Scientist: The target is an HTH tetR-type domain-containing protein from Marivivens: MTDRKDAIKSAAQAIFLSSGYAAATIAQIGRDSASTVGSIYHAFKGKAAIARALLLEARSTWTIEALGITGKDKPRKAITAMIQAFLFWGRDNPDLFRLHEELSARAVNDPDFADFAQDLSDESAAGEAIYAKWASKGTVKDLPWPLASAIIYGPAREFLSAGGVPDDETVEVLSHAAWQAVKGDAAQKKKSKP

The starting nanobody, numbered sequentially along its chain, is: QVQLQESGGGLVQAGGSLRLSCAASGRTKDNMIIGWFRQAPGKEREFVATVFWSVDRTVYADFVKGRFTLSRDNAKNMVYLQMNSLKPEDTAVYYCGAGFFIELLLGEEIFIYWGQGTQVTVSS

Predicted structure:
Amino acid sequence: MTDRKDAIKSAAQAIFLSSGYAAATIAQIGRDSASTVGSIYHAFKGKAAIARALLLEARSTWTIEALGITGKDKPRKAITAMIQAFLFWGRDNPDLFRLHEELSARAVNDPDFADFAQDLSDESAAGEAIYAKWASKGTVKDLPWPLASAIIYGPAREFLSAGGVPDDETVEVLSHAAWQAVKGDAAQKKKSKP
Amino acid sequence: QVQLQESGGGLVQAGGSLRLSCAASGRTKDNMIIGWFRQAPGKEREFVATVFWSVDRTVYADFVKGRFTLSRDNAKNMVYLQMNSLKPEDTAVYYCGAGFFIELLLGEEIFIYWGQGTQVTVSS
Repeated sequence: MTDRKDAIKSAAQAIFLSSGYAAATIAQIGRDSASTVGSIYHAFKGKAAIARALLLEARSTWTIEALGITGKDKPRKAITAMIQAFLFWGRDNPDLFRLHEELSARAVNDPDFADFAQDLSDESAAGEAIYAKWASKGTVKDLPWPLASAIIYGPAREFLSAGGVPDDETVEVLSHAAWQAVKGDAAQKKKSKP
Repeated sequence: QVQLQESGGGLVQAGGSLRLSCAASGRTKDNMIIGWFRQAPGKEREFVATVFWSVDRTVYADFVKGRFTLSRDNAKNMVYLQMNSLKPEDTAVYYCGAGFFIELLLGEEIFIYWGQGTQVTVSS
């Protein structure tokens, strides 16, 4: 069963990337994965559910980079690591990056993407809670989460969307800038400690 | 939300093995991660291992790679941490945590649901 799900996901990804999400069909995915239409629907609730599984897998690559970060510099390290991971992933997967951005935008109003829209909503609410905790300590600026998120991710997302291929120096510049843009007063004043 | 209950802790001699279990109840979601942290007396809580609920991906801290194996059983809503070749420095309270994939990844703060912990003591 796991091997069949992987085969279905792999076939679907190739079709989404070559032909676009809208043109892809369950029948084509079935042919390319040696799966019946019935077995595909047993594993996934349709084309959007397959796309969701692919996008969640892609997003897992970002989650890994912040795991294990501890200590006083947590916000700086986490923001820096996330932007670096996002840029490396987008560099290595430019077509999947475009698909991810397209489908995230589609999820706003497309009922077929209601589960993925809920995923994004859950993730946004969690990010908001974490950022608010940091802001209460003064380590980041007290900003609404949509604005803070746009400041943190916006430049990196635009660089990738414009077709940019980040080298190591670009990754360092953009990740540092993301932190500097939201760095709070408490982070600036720690040098005064006796 | 999600409620977590750890079990399987105890006393073991150095070189021994233990298997920790985390039972997840309530609403589990495909966009979740579930993992283990530990806290020794006088130390900060530290990451041990995590698994993604709907993605076949497991992440281990460097200090436990090769000795610990994390697995999940989605049908039973269980996550297991098999700990082998245990050392006295592995003595800690082990906590199961759960959270979501997020745009802004923040270490242990990703994990917003926590169990009460289970004690692991490794004697020399």

Colleague: All structures and effects here come from comparing computed models, not from measurement.

Scientist: What happens with binder Leu105 to Thr and Phe111 to Leu?

Colleague: The pair is predicted to be neutral, so the starting design remains the reference. In CDR3, position 105 trades target Thr63 and Met82 for Trp134, while position 111 lets go of target Leu67. The new contact may offset the losses.

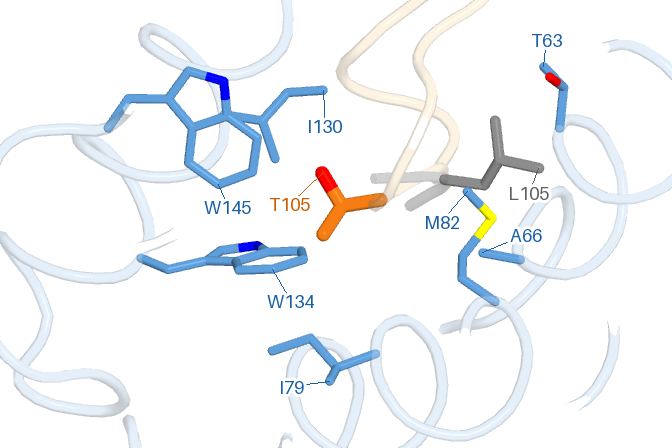
Leu105 to Thr, with the old side chain gray, the new one orange, and target residues including Thr63, Met82 and Trp134 blue. These views use one predicted model apiece and draw its polar contacts as dashes; the text counts only contacts that most of the models share.

Scientist: And Phe52 to Leu with Ile102 to Phe?

Colleague: The modelled interface deteriorates. In CDR2, Phe52 lies against target Ser60, Thr63 and Ile64, whereas leucine only grazes that helix, and binder Arg57 loses its hydrogen bond to Ser60. In CDR3, Phe102 keeps target Glu123 and adds Gly127 and Trp145, apparently without compensating.

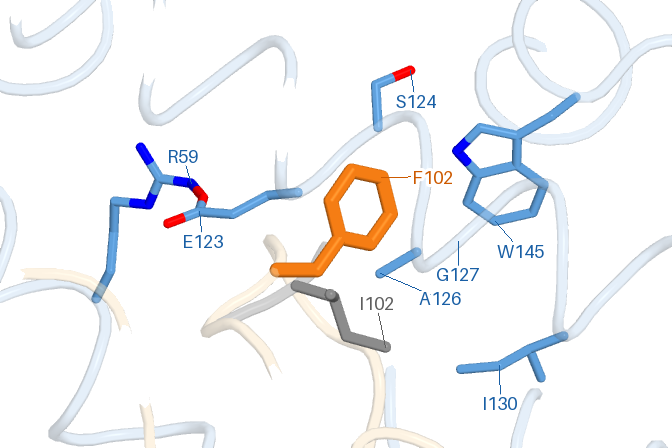
Ile102 to Phe, with target Glu123, Gly127 and Trp145.

Scientist: What about Phe52 to Gln and Phe101 to His?

Colleague: They are predicted to destabilize the complex severely. Polar groups replace two hydrophobic rings, including Phe101 in CDR3, which rests on target Leu56. Lost packing is a plausible cause, but the binder cannot be placed reliably, so its new contacts are unknown.

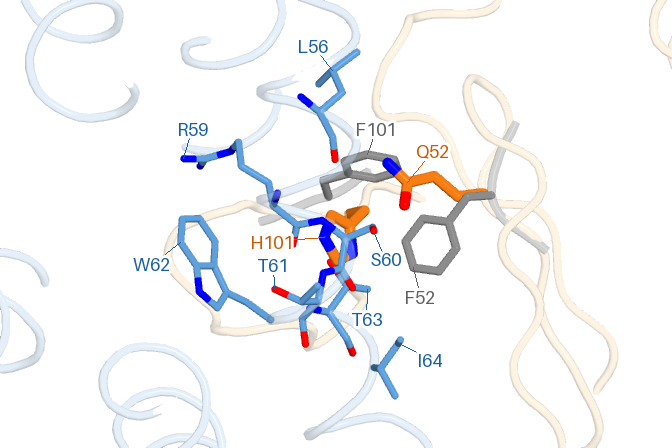
Phe52 to Gln and Phe101 to His, overlaid on the reference pose, with target Leu56, Ser60 and Ile64.

Scientist: How does Leu104 to Val fare alone?

Colleague: It is computed to make little difference. This CDR3 residue keeps target Trp145 and exchanges Ile79 for Ile152 and Tyr153, with its backbone hydrogen bonding to the tyrosine. A shorter hydrophobic side chain seems able to find other partners.

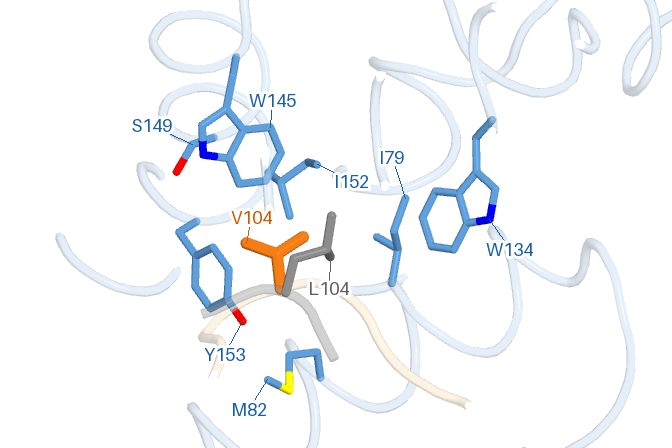
Leu104 to Val, among target Ile79, Trp145, Ile152 and Tyr153.

Scientist: Suppose the design has Ser54 to Tyr, Arg57 to His and Leu104 to Pro.

Colleague: That is predicted to be strongly deleterious, with no trustworthy placement of the binder. In the reference, Ser54 of CDR2 skims target Leu56, Arg57 engages target Ser60 and Thr61, and Leu104 meets target Ile79 and Trp145. Proline might distort CDR3 and histidine lacks arginine's reach, but no single mutation can be blamed.

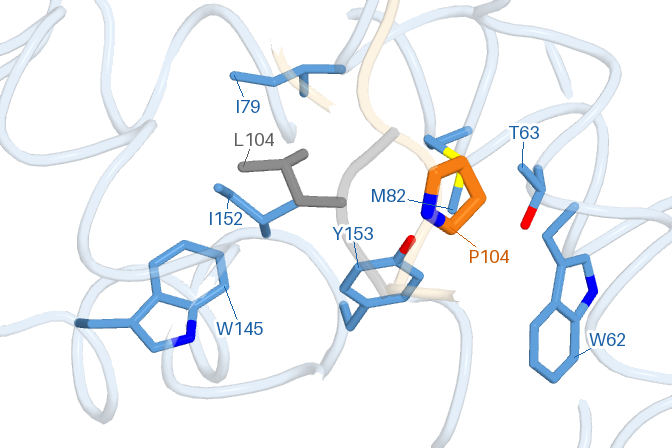
Leu104 to Pro, overlaid on the reference pose, with target Ile79, Trp145 and Tyr153.

Scientist: What do Lys29 to Pro and Val59 to Tyr do?

Colleague: They are predicted to stabilize the complex, and this design becomes the reference. In CDR2, Val59 touches only target Ile64. Tyrosine also covers target Leu67 and Gly68 and hydrogen bonds to the Leu67 backbone. In CDR1, proline gives up Lys29's salt bridge to target Asp122, but binder Arg27 now pairs with both Asp119 and Asp122 on the target. Either change could supply the gain.

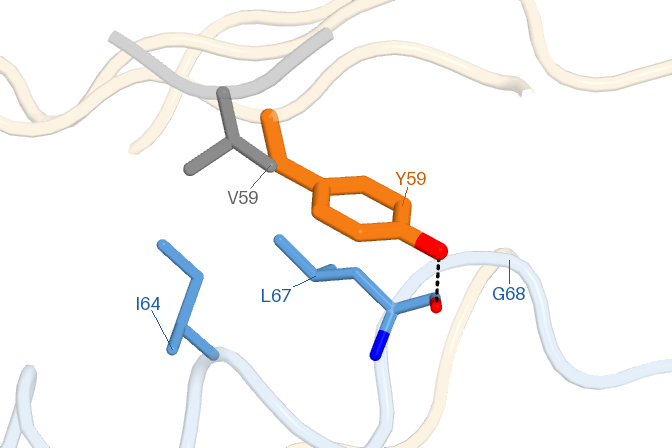
Val59 to Tyr, beside target Ile64, Leu67 and Gly68.

Scientist: From there, Arg57 to Asn?

Colleague: The modelled interface is about as good, and arginine stays. Asparagine loses target Thr61 but keeps the hydrogen bond to Ser60 and the contact with Ile64, suggesting that a positive charge is dispensable here.

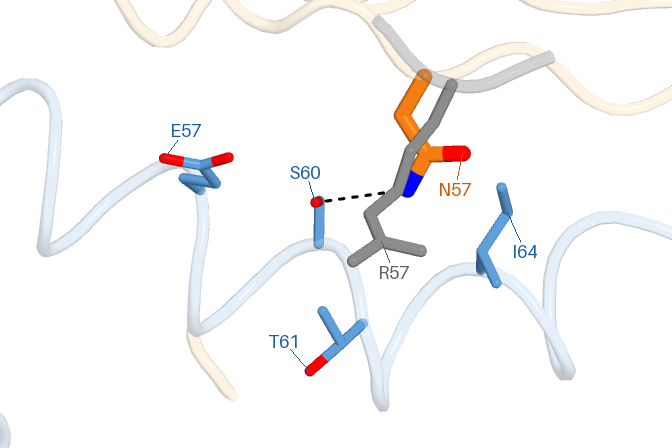
Arg57 to Asn, with target Ser60, Thr61 and Ile64.

Scientist: And Phe101 to Trp?

Colleague: It is computed to be highly unfavorable. The larger ring keeps target Leu56 and adds Arg59, Thr63 and Glu123. However, binder Asn31 loses target Leu56 and Glu123, and binder Arg27 loses target Asp119. The bulk may displace CDR1, although that loop gains other contacts, so the explanation is tentative.

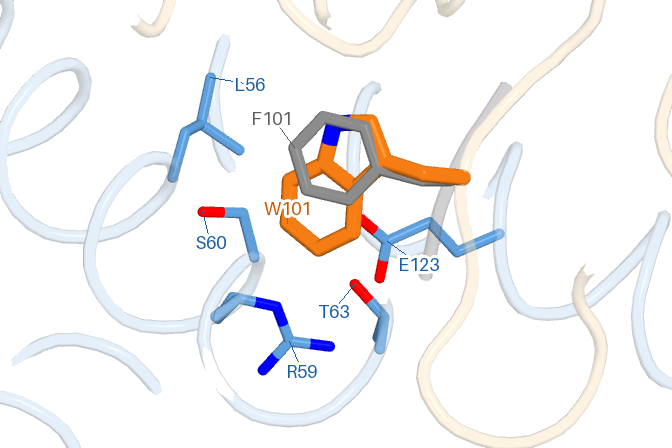
Phe101 to Trp, with target Leu56, Arg59, Thr63 and Glu123.

Scientist: What follows from Ile33 to Val, Phe52 to Leu and Leu106 to Ser?

Colleague: The modelled interface deteriorates sharply, and no dependable binding arrangement emerges. In the reference, Ile33 in CDR1 brushes target Leu67, Phe52 rests on target Ser60 and Ile64, and Leu106 in CDR3 grazes target Ala66 and Met82. All three mutations remove hydrophobic bulk, perhaps too much at once.

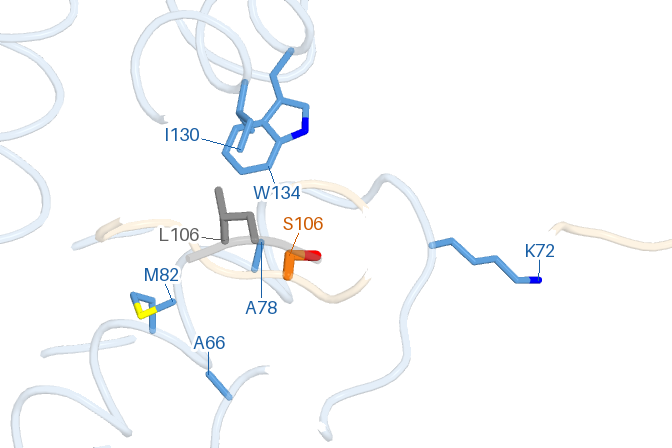
Leu106 to Ser, with target Ala66, Met82 and Trp134.

Scientist: How about Leu105 to Ile?

Colleague: It is predicted to be neutral and is not kept. Leucine only skims target Thr63 and Met82 in this reference, while isoleucine sits against Thr63 and Leu67. The closer contact brings no evident advantage.

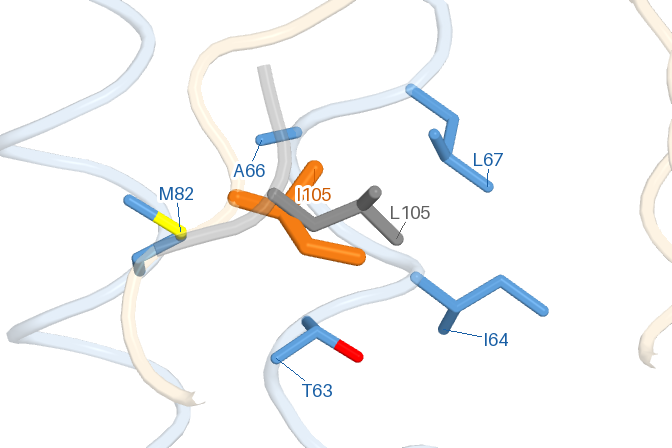
Leu105 to Ile, near target Thr63, Leu67 and Met82.

Scientist: What of Ile102 to Arg with Glu109 to Val?

Colleague: The pair is predicted to destabilize the complex greatly. Position 102 leaves target Glu123 and Trp145 for Ala126, where arginine hydrogen bonds to the backbone. Further along CDR3, valine keeps target Ile130 but cannot reproduce glutamate's salt bridge to target Lys74 or hydrogen bond to Trp134. Both the lost polar bonds and a charge at a partly hydrophobic site could contribute.

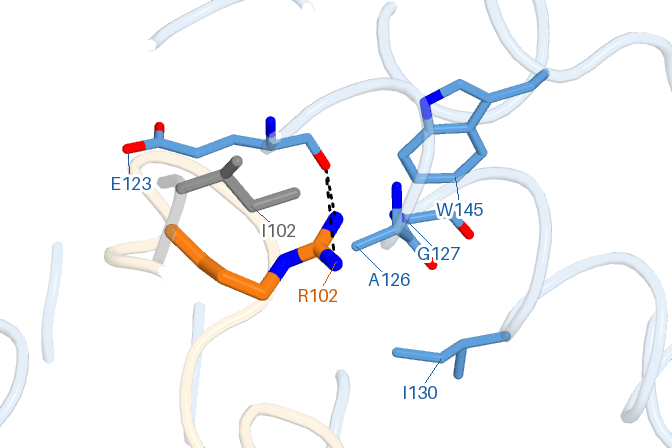
Ile102 to Arg, with target Glu123, Ala126 and Trp145.

Scientist: And Ile102 to Leu, Leu104 to Val and Glu108 to Gln, all in CDR3?

Colleague: That design is computed to be unfavorable. Leu102 makes only glancing contacts where isoleucine lies against target Glu123 and Trp145. Val104 loses target Met82, and position 108 stays peripheral. Since Val104 alone is neutral in the starting design, the shape at 102 is a suspect, though its effect is not isolated.

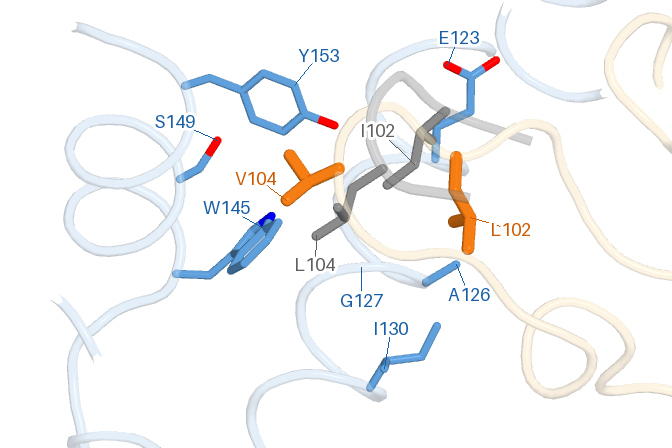
Ile102 to Leu and Leu104 to Val, with target Glu123, Trp145 and Tyr153.

Scientist: What does Phe52 to Ile do by itself?

Colleague: It is predicted to be deleterious. Isoleucine keeps target Ser60 but loses Ile64, and binder Arg57 loses its own Ile64 contact and its hydrogen bond to Ser60. The flat ring probably both covers the helix and supports its neighbor.

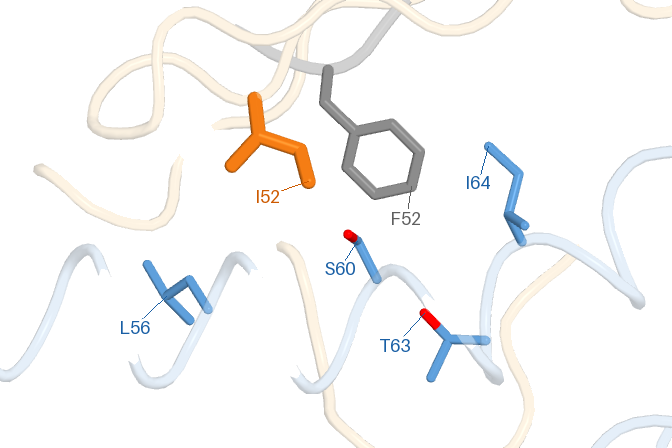
Phe52 to Ile, facing target Ser60, Thr63 and Ile64.

Scientist: How do Phe100 to Tyr and Glu103 to Ala compare?

Colleague: The modelled interface holds about level, so neither CDR3 mutation is kept. Either ring at 100 rests on target Asp122. Ala103 retains its backbone hydrogen bond to target Tyr153 but loses Arg59, Trp62 and the salt bridge to Arg157. That bridge seems dispensable, although a new one between binder Asp30 and target Arg52 may compensate.

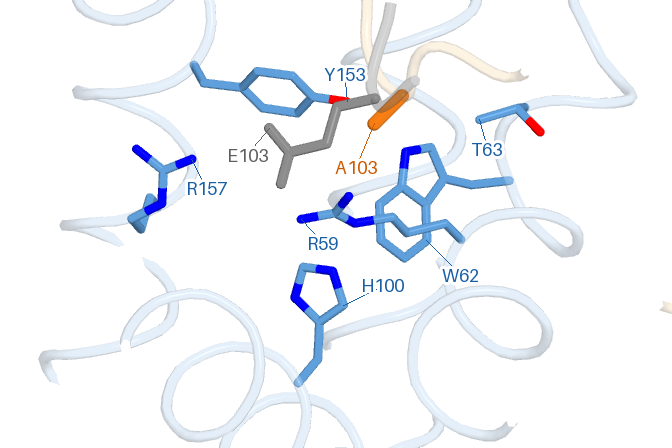
Glu103 to Ala, with target Arg59, Trp62, Tyr153 and Arg157.

Scientist: Suppose the design has Glu103 to Asp, Leu106 to Phe and Gly107 to Leu.

Colleague: The modelled interface improves, making this the reference. The binder shifts, and Asp103 loses the bridge to target Arg157, only brushing Arg59 and Tyr153. Positions 106 and 107, previously in faint contact, now engage: Phe106 lies against target Lys72, Asp73, Lys74, Ala78 and Trp134, and Leu107 against target Leu67. Added hydrophobic packing plausibly helps, but the credit belongs to the trio.

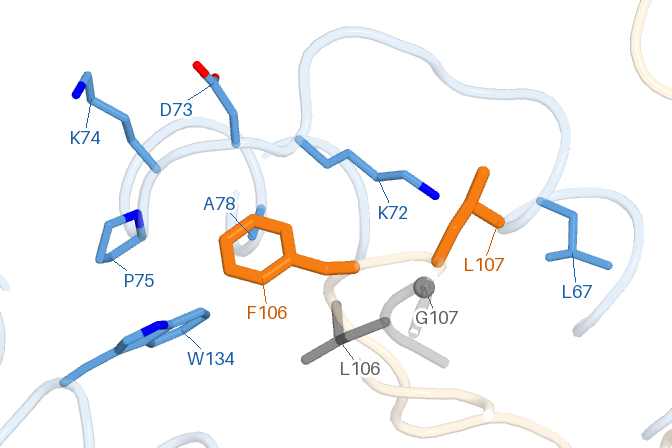
Leu106 to Phe and Gly107 to Leu, with target Leu67, Lys74, Ala78 and Trp134.

Scientist: Then Thr50 to Ile, Phe52 to Leu and Leu107 to Asn?

Colleague: Together they are computed to be very unfavorable. Ile50 in CDR2 makes firmer contact with target Leu67, but polar Asn107 loses it. Leu52 gives up target Thr63 and Ile64, and binder Arg57 again separates from target Ser60. This fits a need for the ring at 52, possibly compounded by lost packing at 107.

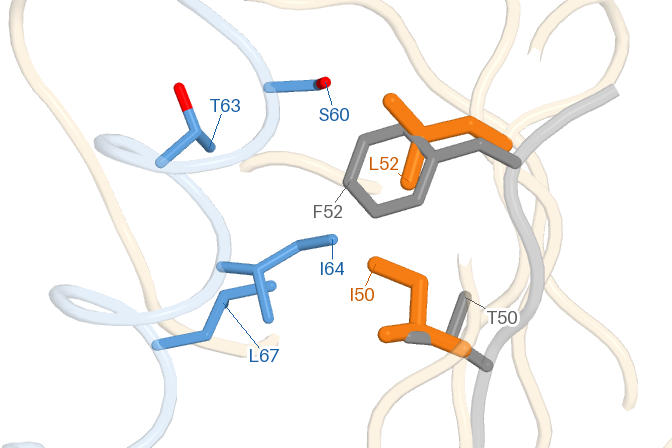
Phe52 to Leu and Thr50 to Ile, with target Ser60, Thr63, Ile64 and Leu67.

Scientist: What about Ser54 to Arg, Tyr59 to Phe and Phe101 to Tyr?

Colleague: The combination is predicted to be neutral, and the reference stands. Position 54 still just grazes target Leu56, while Tyr101 adds that residue to its contacts with target Arg59 and Ser60. Phe59 loses the hydrogen bond to the target backbone but covers Ile64, Leu67 and Gly68, so the ring may matter more than the hydroxyl.

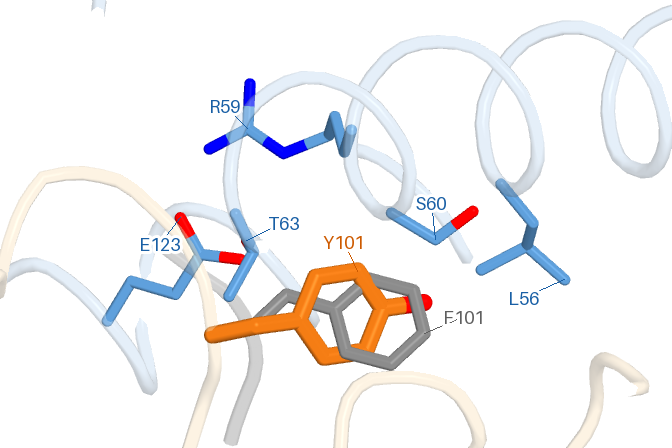
Phe101 to Tyr, with target Leu56, Arg59 and Ser60.

Scientist: And Ile110 to Gly?

Colleague: It is predicted to be beneficial and joins the reference. This CDR3 isoleucine has no consistent target partner, and glycine only brushes target Ile130. Meanwhile, binder Phe106 leaves target Lys72, Asp73 and Lys74 and gains Met82. The effect is probably indirect, with less bulk or a freer backbone letting the loop settle.

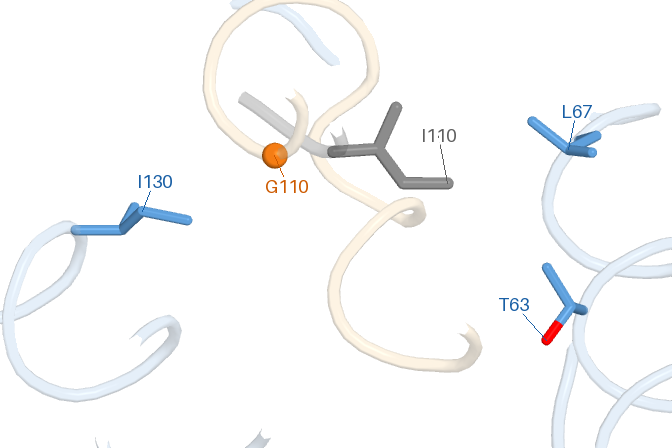
Ile110 to Gly, with target Thr63, Leu67 and Ile130.

Scientist: Which design is best overall?

Colleague: The one carrying Lys29 to Pro, Val59 to Tyr, Glu103 to Asp, Leu106 to Phe, Gly107 to Leu and Ile110 to Gly. Its modelled interface improves greatly over the start and is predicted with confidence. Its sequence is: QVQLQESGGGLVQAGGSLRLSCAASGRTPDNMIIGWFRQAPGKEREFVATVFWSVDRTYYADFVKGRFTLSRDNAKNMVYLQMNSLKPEDTAVYYCGAGFFIDLLFLEEGFIYWGQGTQVTVSS

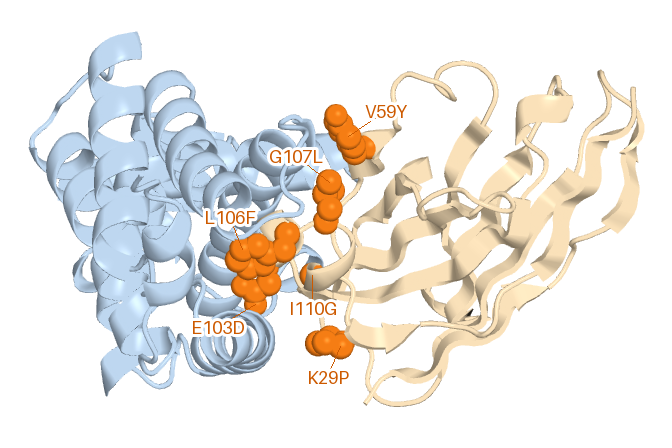
The whole final complex, with the target pale blue, the binder pale orange and side chains that differ from the start as orange spheres.

Scientist: What does this target want from a binder?

Colleague: The predictions favor aromatic rings along the target's helical surface: binder Phe101 on Leu56, Arg59 and Ser60, binder Phe52 on Ser60, Thr63 and Ile64, and tyrosine or phenylalanine at binder position 59 on Ile64, Leu67 and Gly68. In CDR3, they also favor Ile102 against target Arg59 and Trp62, and Phe106 in the hydrophobic patch of target Ala78, Met82, Ile130 and Trp134, accompanied by binder Leu107 and Gly110.

Polar partners complete the preferred interface. Binder Arg27 and Asp30 form salt bridges with target Asp122 and Arg52, respectively. Hydrogen bonds link binder Asn31 to target Asp119 and Glu123, binder Arg57 to target Ser60, and binder Glu109 to target Trp134.

The clearest things to avoid in the binder are tryptophan at 101 and losing the ring at 52, since every design that replaces Phe52 is predicted to be worse. Designs that replace Ile102 also fare worse, though always alongside other mutations. Extra contacts alone do not guarantee a predicted gain, so judge a mutation by what happens to the neighboring residues too.